Q: The target is a CRISPR-associated protein from Rhodospirillales, possibly just one domain of it: MSTPERNIGAQAFGWWRTLIPEKLEDGPINRGALARLRRAGDPVELAFIKEVAQLQRRLKAKEDEMIKVARIAHLLAHVRENAFPKVARALGPQAGDEDKAPMSEARFRRLLQVRDPEDIDLRLIRAVKMLKGAANVADLADAVWWWNDKTRRYWAFQYFNAPPPEDEAA

The starting binder is a nanobody: QVQLQESGGGLVQAGGSLRLSCAASGYTSSIIGTGWYRQAPGKEREFVAAIDSGGSTNYADSVKGRFTISRDNAKNTVYLQMNSLKPEDTAVYYCAADLGRRYGPDYWGQGTQVTVSS

Modelled complex:
């Protein structure tokens, strides 16, 4: 058996569900925690929030990965509903109609060019809002964790509903 | 690994109903969501409906109010109840599983044909 993956996206989804339960019998929406997570201005402030520590434990995140944990928690607090389509697919033209894309191609290209983590987070939050709060929670968490050239290329193919390059499937 | 097998497609008159099934096997405990896509001839594959492991559902605007997705956890099966069918619903319907993995392939079934005659 290969080294077990932490499965960042699936674990973040499970954590997010503890804040936004699907059924009333599973508990109320934790509006207080969500508000604190959305208001926090930087990763250090976020690190003192109990729910961020809970996310760290689920992700089995190391000390030097705490900034990513905090960034994921901050972003996911803006998601009100889980959605199945991948985020970039959801942002792109639907049924081939560019005029019906929630995010314009120009704005999407600018998102893919950003390298500063703070700018990336702000733009992803805006993307969630353009999707009216409905986004694939696991996919968003993976995007924050691995915002690298491979992810950006994959997002470009998703946006245009194109098949990914065969060498990316490995 | 996860295998997905669709069933329940067929020919139906406009205004009719069909129920599609997607039976999952293999490592089904790692599935965090199951969805339906469809592809009509000459068109791109489009999202139809999905249900996540917590039971939350979401639907494409074109099917809201007509289609209902549900899940039977004991059978590892997701159902798509399609009511008030229209000729534009004619497509091959594919089941897909989301495992929350970064670059792993989405698992897909082989598809089931739905044909709605006018």
């Amino acid at each position: 058996m290969s080294t077990p993956e932490r499965n960042i996206g699936a674990q973040a989804f499970g954590w997010w569900r503890t804040l936004i339960p699907e059924k009333l019998e599973d508990g109320p929406i934790n509006r207080g925690a969500l508000a604190r997570l959305r208001r926090a201005g930087d990763p250090v402030e976020l690190a003192f929030i109990k729910e961020v520590a809970q996310l760290q434990r689920r992700l089995k995140a190391k000390e030097d990965e705490m900034i990513k944990v905090a960034r994921i928690a901050h972003l996911l607090a803006h998601v009100r509903e889980n959605a199945f389509p991948k985020v970039a697919r959801a942002l792109g033209p639907q049924a081939g109609d560019e005029d019906k894309a929630p995010m314009s191609e120009a704005r999407f290209r600018r998102l893919l060019q950003v390298r500063d983590p703070e700018d990336i987070d702000l733009r992803l939050i805006r993307a969630v809002k353009m999707l009216k709060g409905a986004a694939n929670v696991a996919d968003l968490a993976d995007a924050v964790w691995w915002w690298n050239d491979k992810t950006r290329r994959y997002w470009a193919f998703q946006y245009f509903n194109a098949p990914p390059p065969e060498d990316e499937a490995a | 690994q996860v295998q997905l097998q669709e069933s329940g497609g067929g020919l139906v008159q406009a205004g009719g109903s069909l129920r599609l099934s997607c039976a999952a096997s293999g490592y089904t405990s790692s599935i965090i969501g199951t969805g339906w896509y469809r592809q009509a001839p000459g068109k791109e594959r489009e999202f139809v409906a999905a249900i996540d492991s917590g039971g939350s559902t979401n639907y494409a605007d074109s099917v809201k109010g007509r289609f209902t997705i549900s899940r039977d956890n004991a059978k590892n099966t997701v159902y798509l109840q399609m009511n008030s069918l229209k000729p534009e619903d004619t497509a091959v319907y594919y089941c897909a599983a989301d495992l929350g993995r970064r670059y792993g392939p989405d698992y897909w079934g082989q598809g089931t044909q739905v044909t709605v005659s006018s």

Numbering runs sequentially along each chain. Where is the site?

A: It spans helices and loops. Target Phe84, on a loop, is surrounded by binder Tyr37, Phe47, Ala50, Ala96 and Asp98. Every structure and outcome here is computed rather than measured. Each trial edits the parent, meaning the best design so far.

Q: Binder Ile32, in CDR1, rests against target Phe13. Is the binder improved by I32V?

A: It appears not; predicted binding is far worse, and no reliable bound structure emerges. Valine is one carbon shorter, so reaching Phe13 may matter.

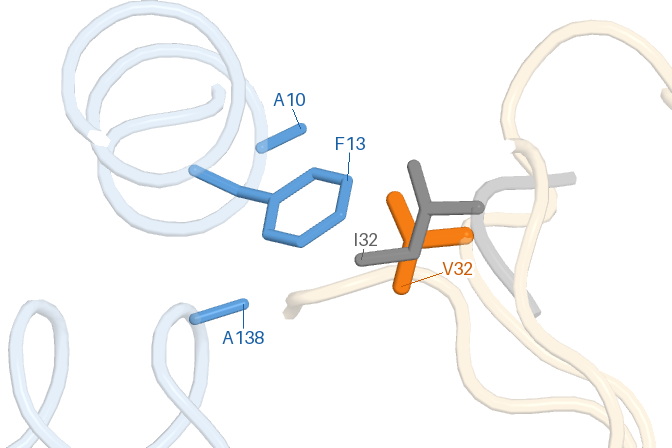
I32V near target Ala10, Phe13 and Ala138, with the old side chain gray, the new one orange and target residues blue. In every panel, a dashed line is a polar contact in that particular model; only those that persist from model to model count as bonds in the text.

Q: Binder Gly35 grazes target Phe84. Asp52, in CDR2, touches target Phe13, forms a salt bridge with Arg17 and hydrogen-bonds to Asn82. Is G35H+D52A a stronger binder?

A: No, it is predicted to be far weaker, with no dependable placement. Histidine may crowd Phe84, or alanine may give up too many contacts.

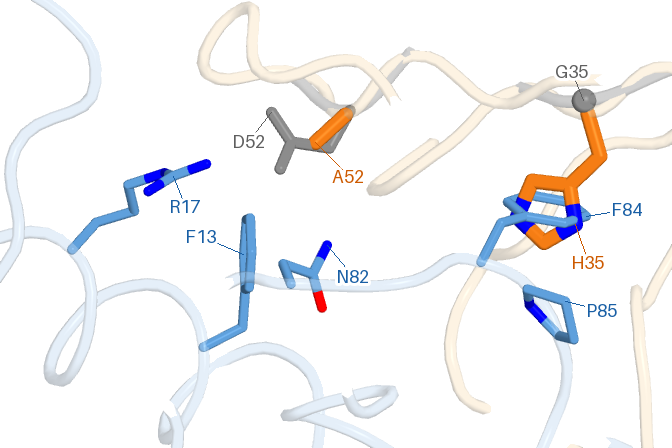
G35H+D52A overlaid on the parent's pose, near target Phe13, Arg17 and Phe84.

Q: Binder Thr34 lightly contacts target Phe84, and Arg101, in CDR3, brushes target Asp142. Should I expect T34V+R101T to leave binding intact, or change it?

A: Expect a change for the worse. Val34 still only grazes Phe84, Thr101's backbone hydrogen-bonds to target Lys86, and binder Pro105 meets Phe84. These contacts don't explain the decline.

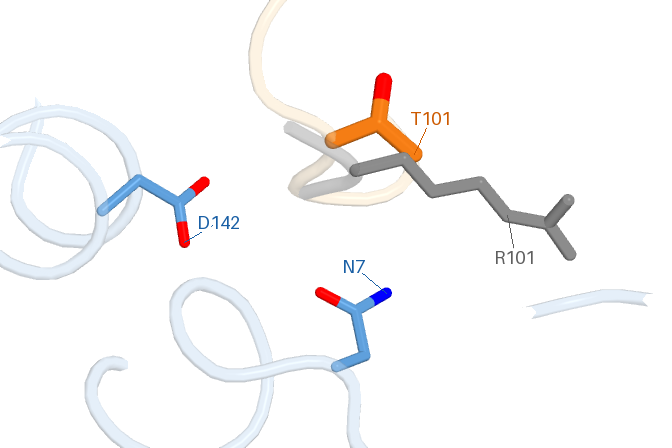
R101T near target Asn7 and Asp142.

Q: Binder Asp52 pairs with target Arg17, while Arg102 lies against target Asp142 and Trp146 and hydrogen-bonds to Thr151. What does D52E+R102G do?

A: It impairs predicted binding. Glu52 keeps the salt bridge but approaches target Glu22, and Gly102 makes only a backbone hydrogen bond to Asp142. Charge repulsion and the missing arginine side chain could each outweigh contacts gained nearby.

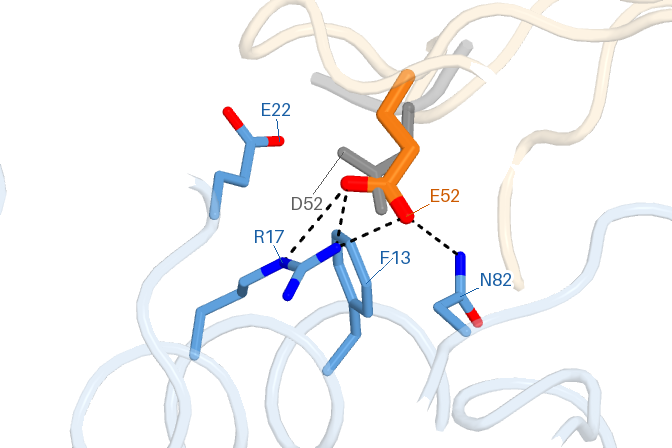
D52E among target Phe13, Arg17, Glu22 and Asn82.

Q: In CDR3, Tyr103 leans on target Lys150 and hydrogen-bonds to Thr151, while Asp106 forms a salt bridge with target Lys86. Is Y103N+D106Y expected to enhance or reduce affinity?

A: It is expected to enhance it, and becomes the parent. Asn103 keeps the Thr151 bond and touches target Tyr154. Tyr106 lies against target Phe84 and Lys86 and hydrogen-bonds to their backbones, plausibly repaying the lost salt bridge. Neither edit can be credited alone.

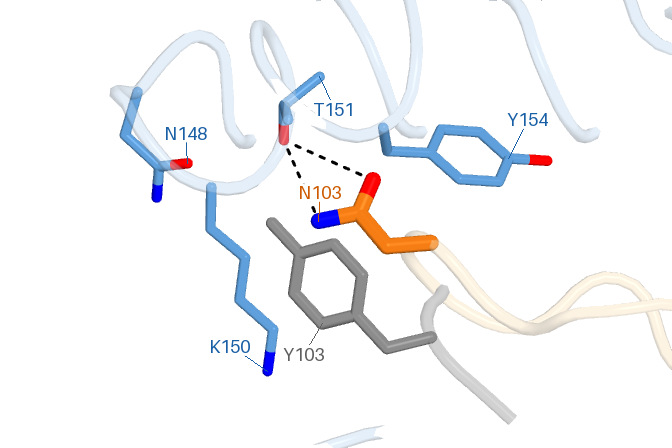
Y103N beside target Lys150, Thr151 and Tyr154.

Q: Binder Gly100 skims target Gly9, Ala10, Ala138 and Asp142. Does binding go down after G100K?

A: Yes, predicted binding falls sharply, leaving no trustworthy complex. Lysine probably cannot fit this tight spot, despite the nearby negative charge.

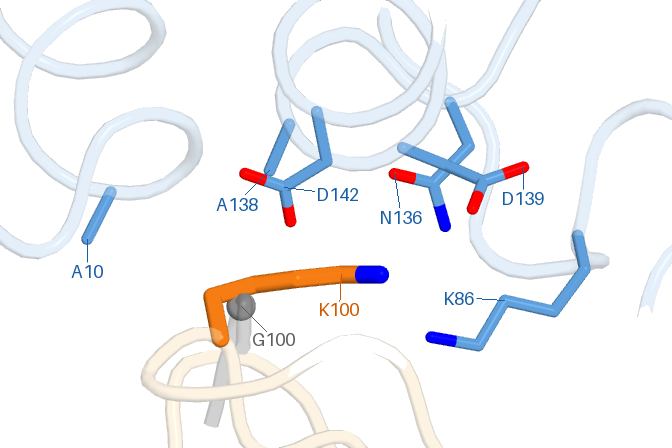
G100K near target Ala10, Ala138 and Asp142.

Q: Tyr27, in CDR1, has no lasting target contact, while Tyr106 holds target Phe84 and Lys86. Does Y27F+Y106L improve the binder?

A: It appears not; modelled binding worsens greatly. Phe27 stays out of contact, and Leu106 touches Phe84 but loses Lys86 and the hydrogen bonds. That suggests, without isolating it, that position 106 is responsible.

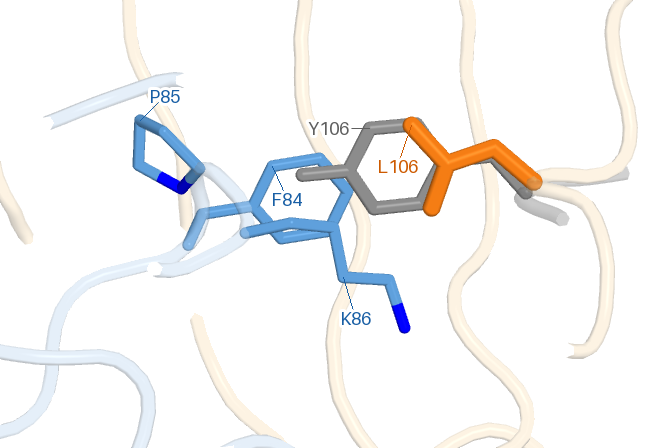
Y106L beside target Phe84, Pro85 and Lys86.

Q: Binder Gly33 and Thr34 both brush target Phe84. Is G33D+T34F stronger?

A: No, it is predicted to be much weaker, and its placement is uncertain. Added charge or bulk may disturb the fit around Phe84.

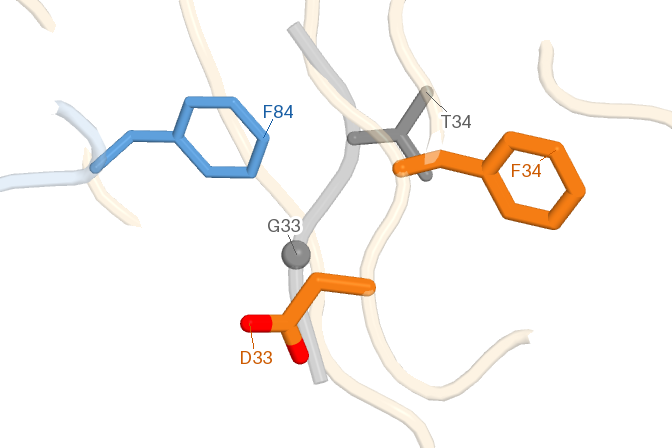
G33D+T34F beside target Phe84.

Q: Binder Asp52 still engages target Phe13, Arg17 and Asn82, and Arg101 grazes target Asn7 and Asp142. Should D52F+R101D leave binding intact, or change it?

A: The predicted change is for the better, and both edits carry forward. Phe52 gives up the salt bridge to lie across target Asn82, Ala83 and Phe84, while the backbones of binder Gly54 and Gly55 gain hydrogen bonds to target Glu22. Asp101 hardly contacts anything, so the ring's packing is the likelier cause, though the edits come together.

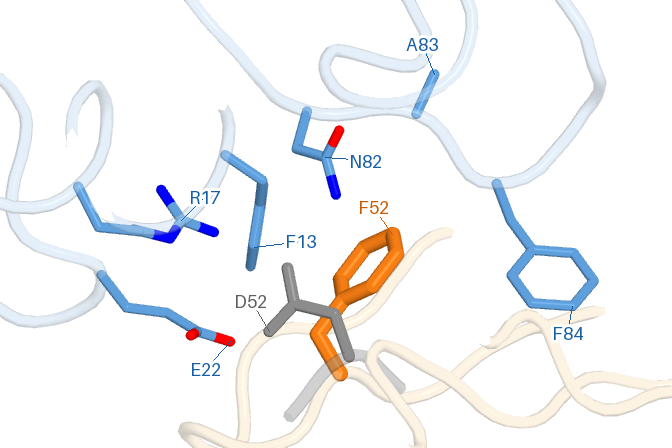
D52F near target Glu22, Asn82, Ala83 and Phe84.

Q: Gly104, in CDR3, just reaches target Lys86 and Tyr154. Explain what G104I does.

A: It enhances predicted binding and joins the parent. Ile104 has no persistent target contact, but binder Pro105 now rests on Tyr154. Replacing flexible glycine may help indirectly by shaping the loop.

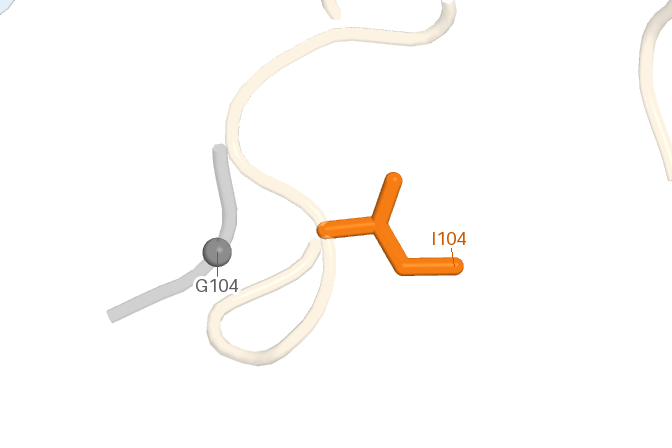
G104I, with no target residue close enough to draw.

Q: Binder Gly54's backbone bonds to target Glu22, and Tyr106 grips target Phe84 and Lys86. Is G54N+Y106A expected to raise or reduce affinity?

A: It is expected to reduce it severely, with no convincing bound arrangement. Losing tyrosine's ring and hydroxyl is a plausible cause, though asparagine could also strain the CDR2 turn.

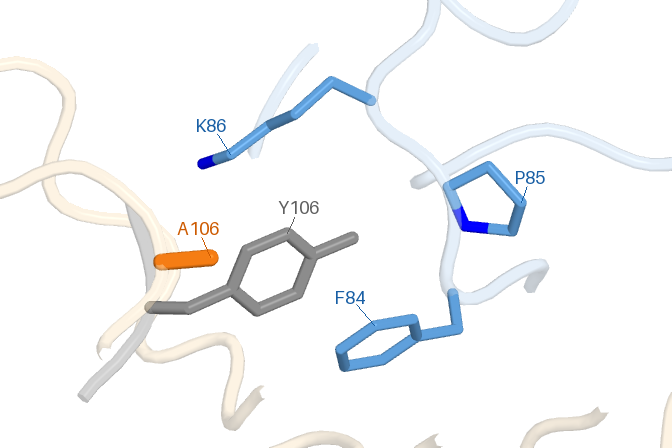
Y106A beside target Phe84, Pro85 and Lys86.

Q: In CDR1, Ser30 makes no regular target contact and Gly33 skims target Phe84. Does binding drop with S30H+G33Y?

A: Yes, predicted binding drops steeply, and the binder has no clear placement. Both variants replacing Gly33 fare badly, hinting at limited room, although each carries another edit.

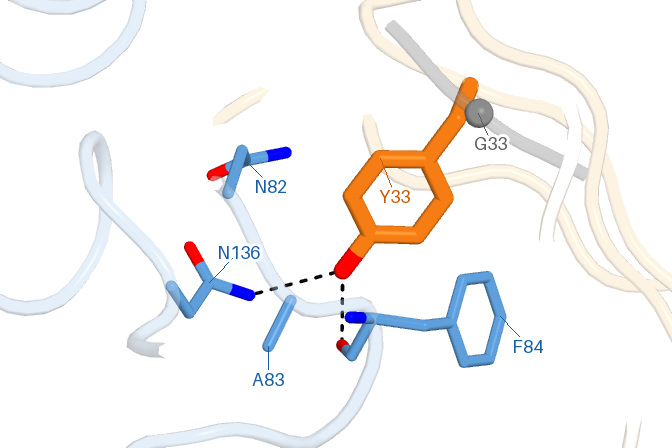
G33Y near target Asn82, Phe84 and Asn136.

Q: Binder Phe52 covers target Asn82, Ala83 and Phe84. Is F52L an improvement?

A: It appears not; computed binding worsens. Leu52 keeps Asn82 and Phe84 but loses Ala83, and binder Gly55 and Ser56 lose contacts with target Glu22. The broad ring seems to fill this surface and support the neighboring turn better.

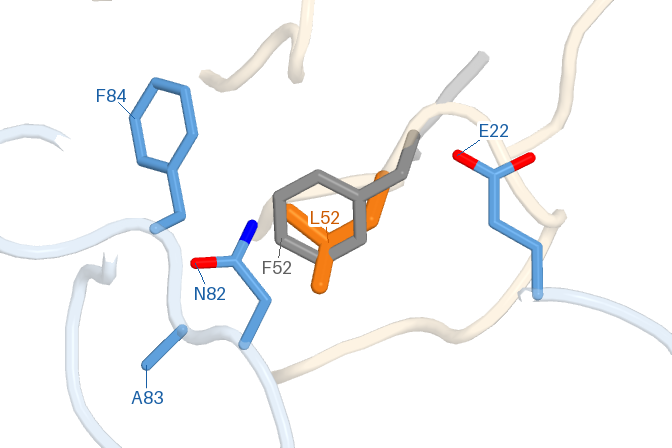
F52L near target Glu22, Asn82, Ala83 and Phe84.

Q: Binder Asp101 brushes target Asn7 and Asp142, while Ile104 has no consistent target partner. Is D101Y+I104S stronger?

A: No, it is predicted to be weaker. Tyr101 settles against Asn7 and Ser104 grazes target Lys86 and Tyr154, but binder Pro105 loses its hold on both. Despite new hydrogen bonds elsewhere, losing isoleucine's influence on the loop may be costly.

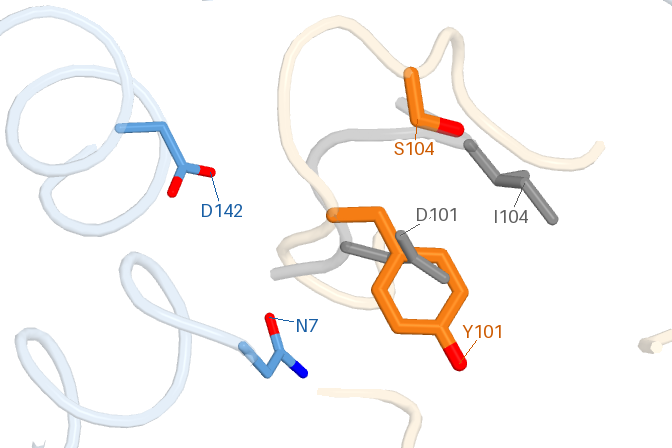
D101Y+I104S with target Asn7 and Asp142.

Q: In CDR3, Leu99 lightly touches target Asn7 and Ala10, as Asp101 does Asn7 and Asp142. Does binding go down after L99T+D101N?

A: No, predicted binding stays about level, and the parent is kept. Thr99 grazes Ala10 and Asn101 grazes Asp142, suggesting neither side chain contributes much.

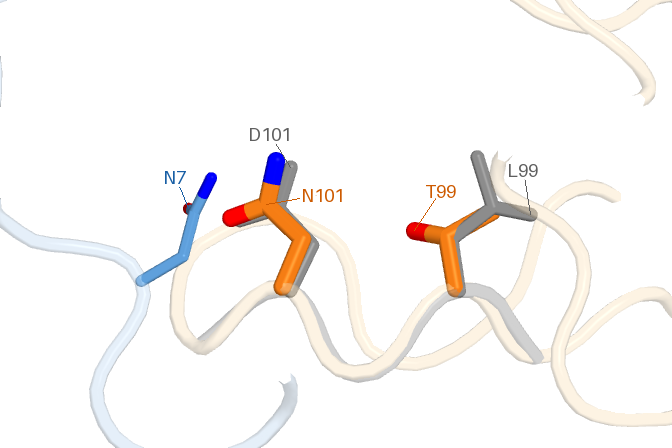
L99T+D101N near target Asn7.

Q: Which design is best overall?

A: The one carrying D52F+R101D+Y103N+G104I+D106Y, predicted to bind far better than the start, with a confidently modelled interface: QVQLQESGGGLVQAGGSLRLSCAASGYTSSIIGTGWYRQAPGKEREFVAAIFSGGSTNYADSVKGRFTISRDNAKNTVYLQMNSLKPEDTAVYYCAADLGDRNIPYYWGQGTQVTVSS

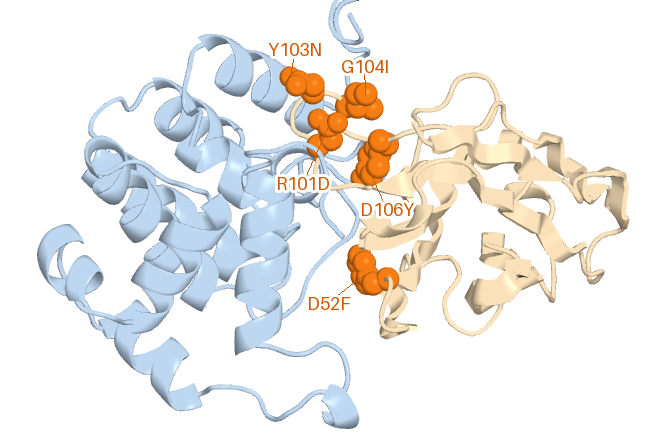
The final complex, with the target pale blue, the binder pale orange and side chains that differ from the start as orange spheres.

Q: What does this target want from a binder?

A: The predictions favor enclosing target Phe84 with aromatic binder residues, Tyr37, Phe47, Phe52 and Tyr106, alongside small Ala50 and Ala96. Binder Ile32 should keep its reach to target Phe13, and Ile104 appears to help through loop shape.

Polar contacts surround this core. Binder Asp98 pairs with target Lys86, the CDR2 turn bonds to target Glu22, framework Glu44 and Arg45 bond to target Asn161, and binder Arg102 spans target Asp142, Trp146 and Thr151, though none of these is tested alone. Binder positions 99 and 101 look more tolerant.

The predictions disfavor shortening binder Ile32, removing the rings at 52 or 106, and putting a long side chain at Gly100. Bulk or charge at Gly33 and Gly35 is probably best avoided too.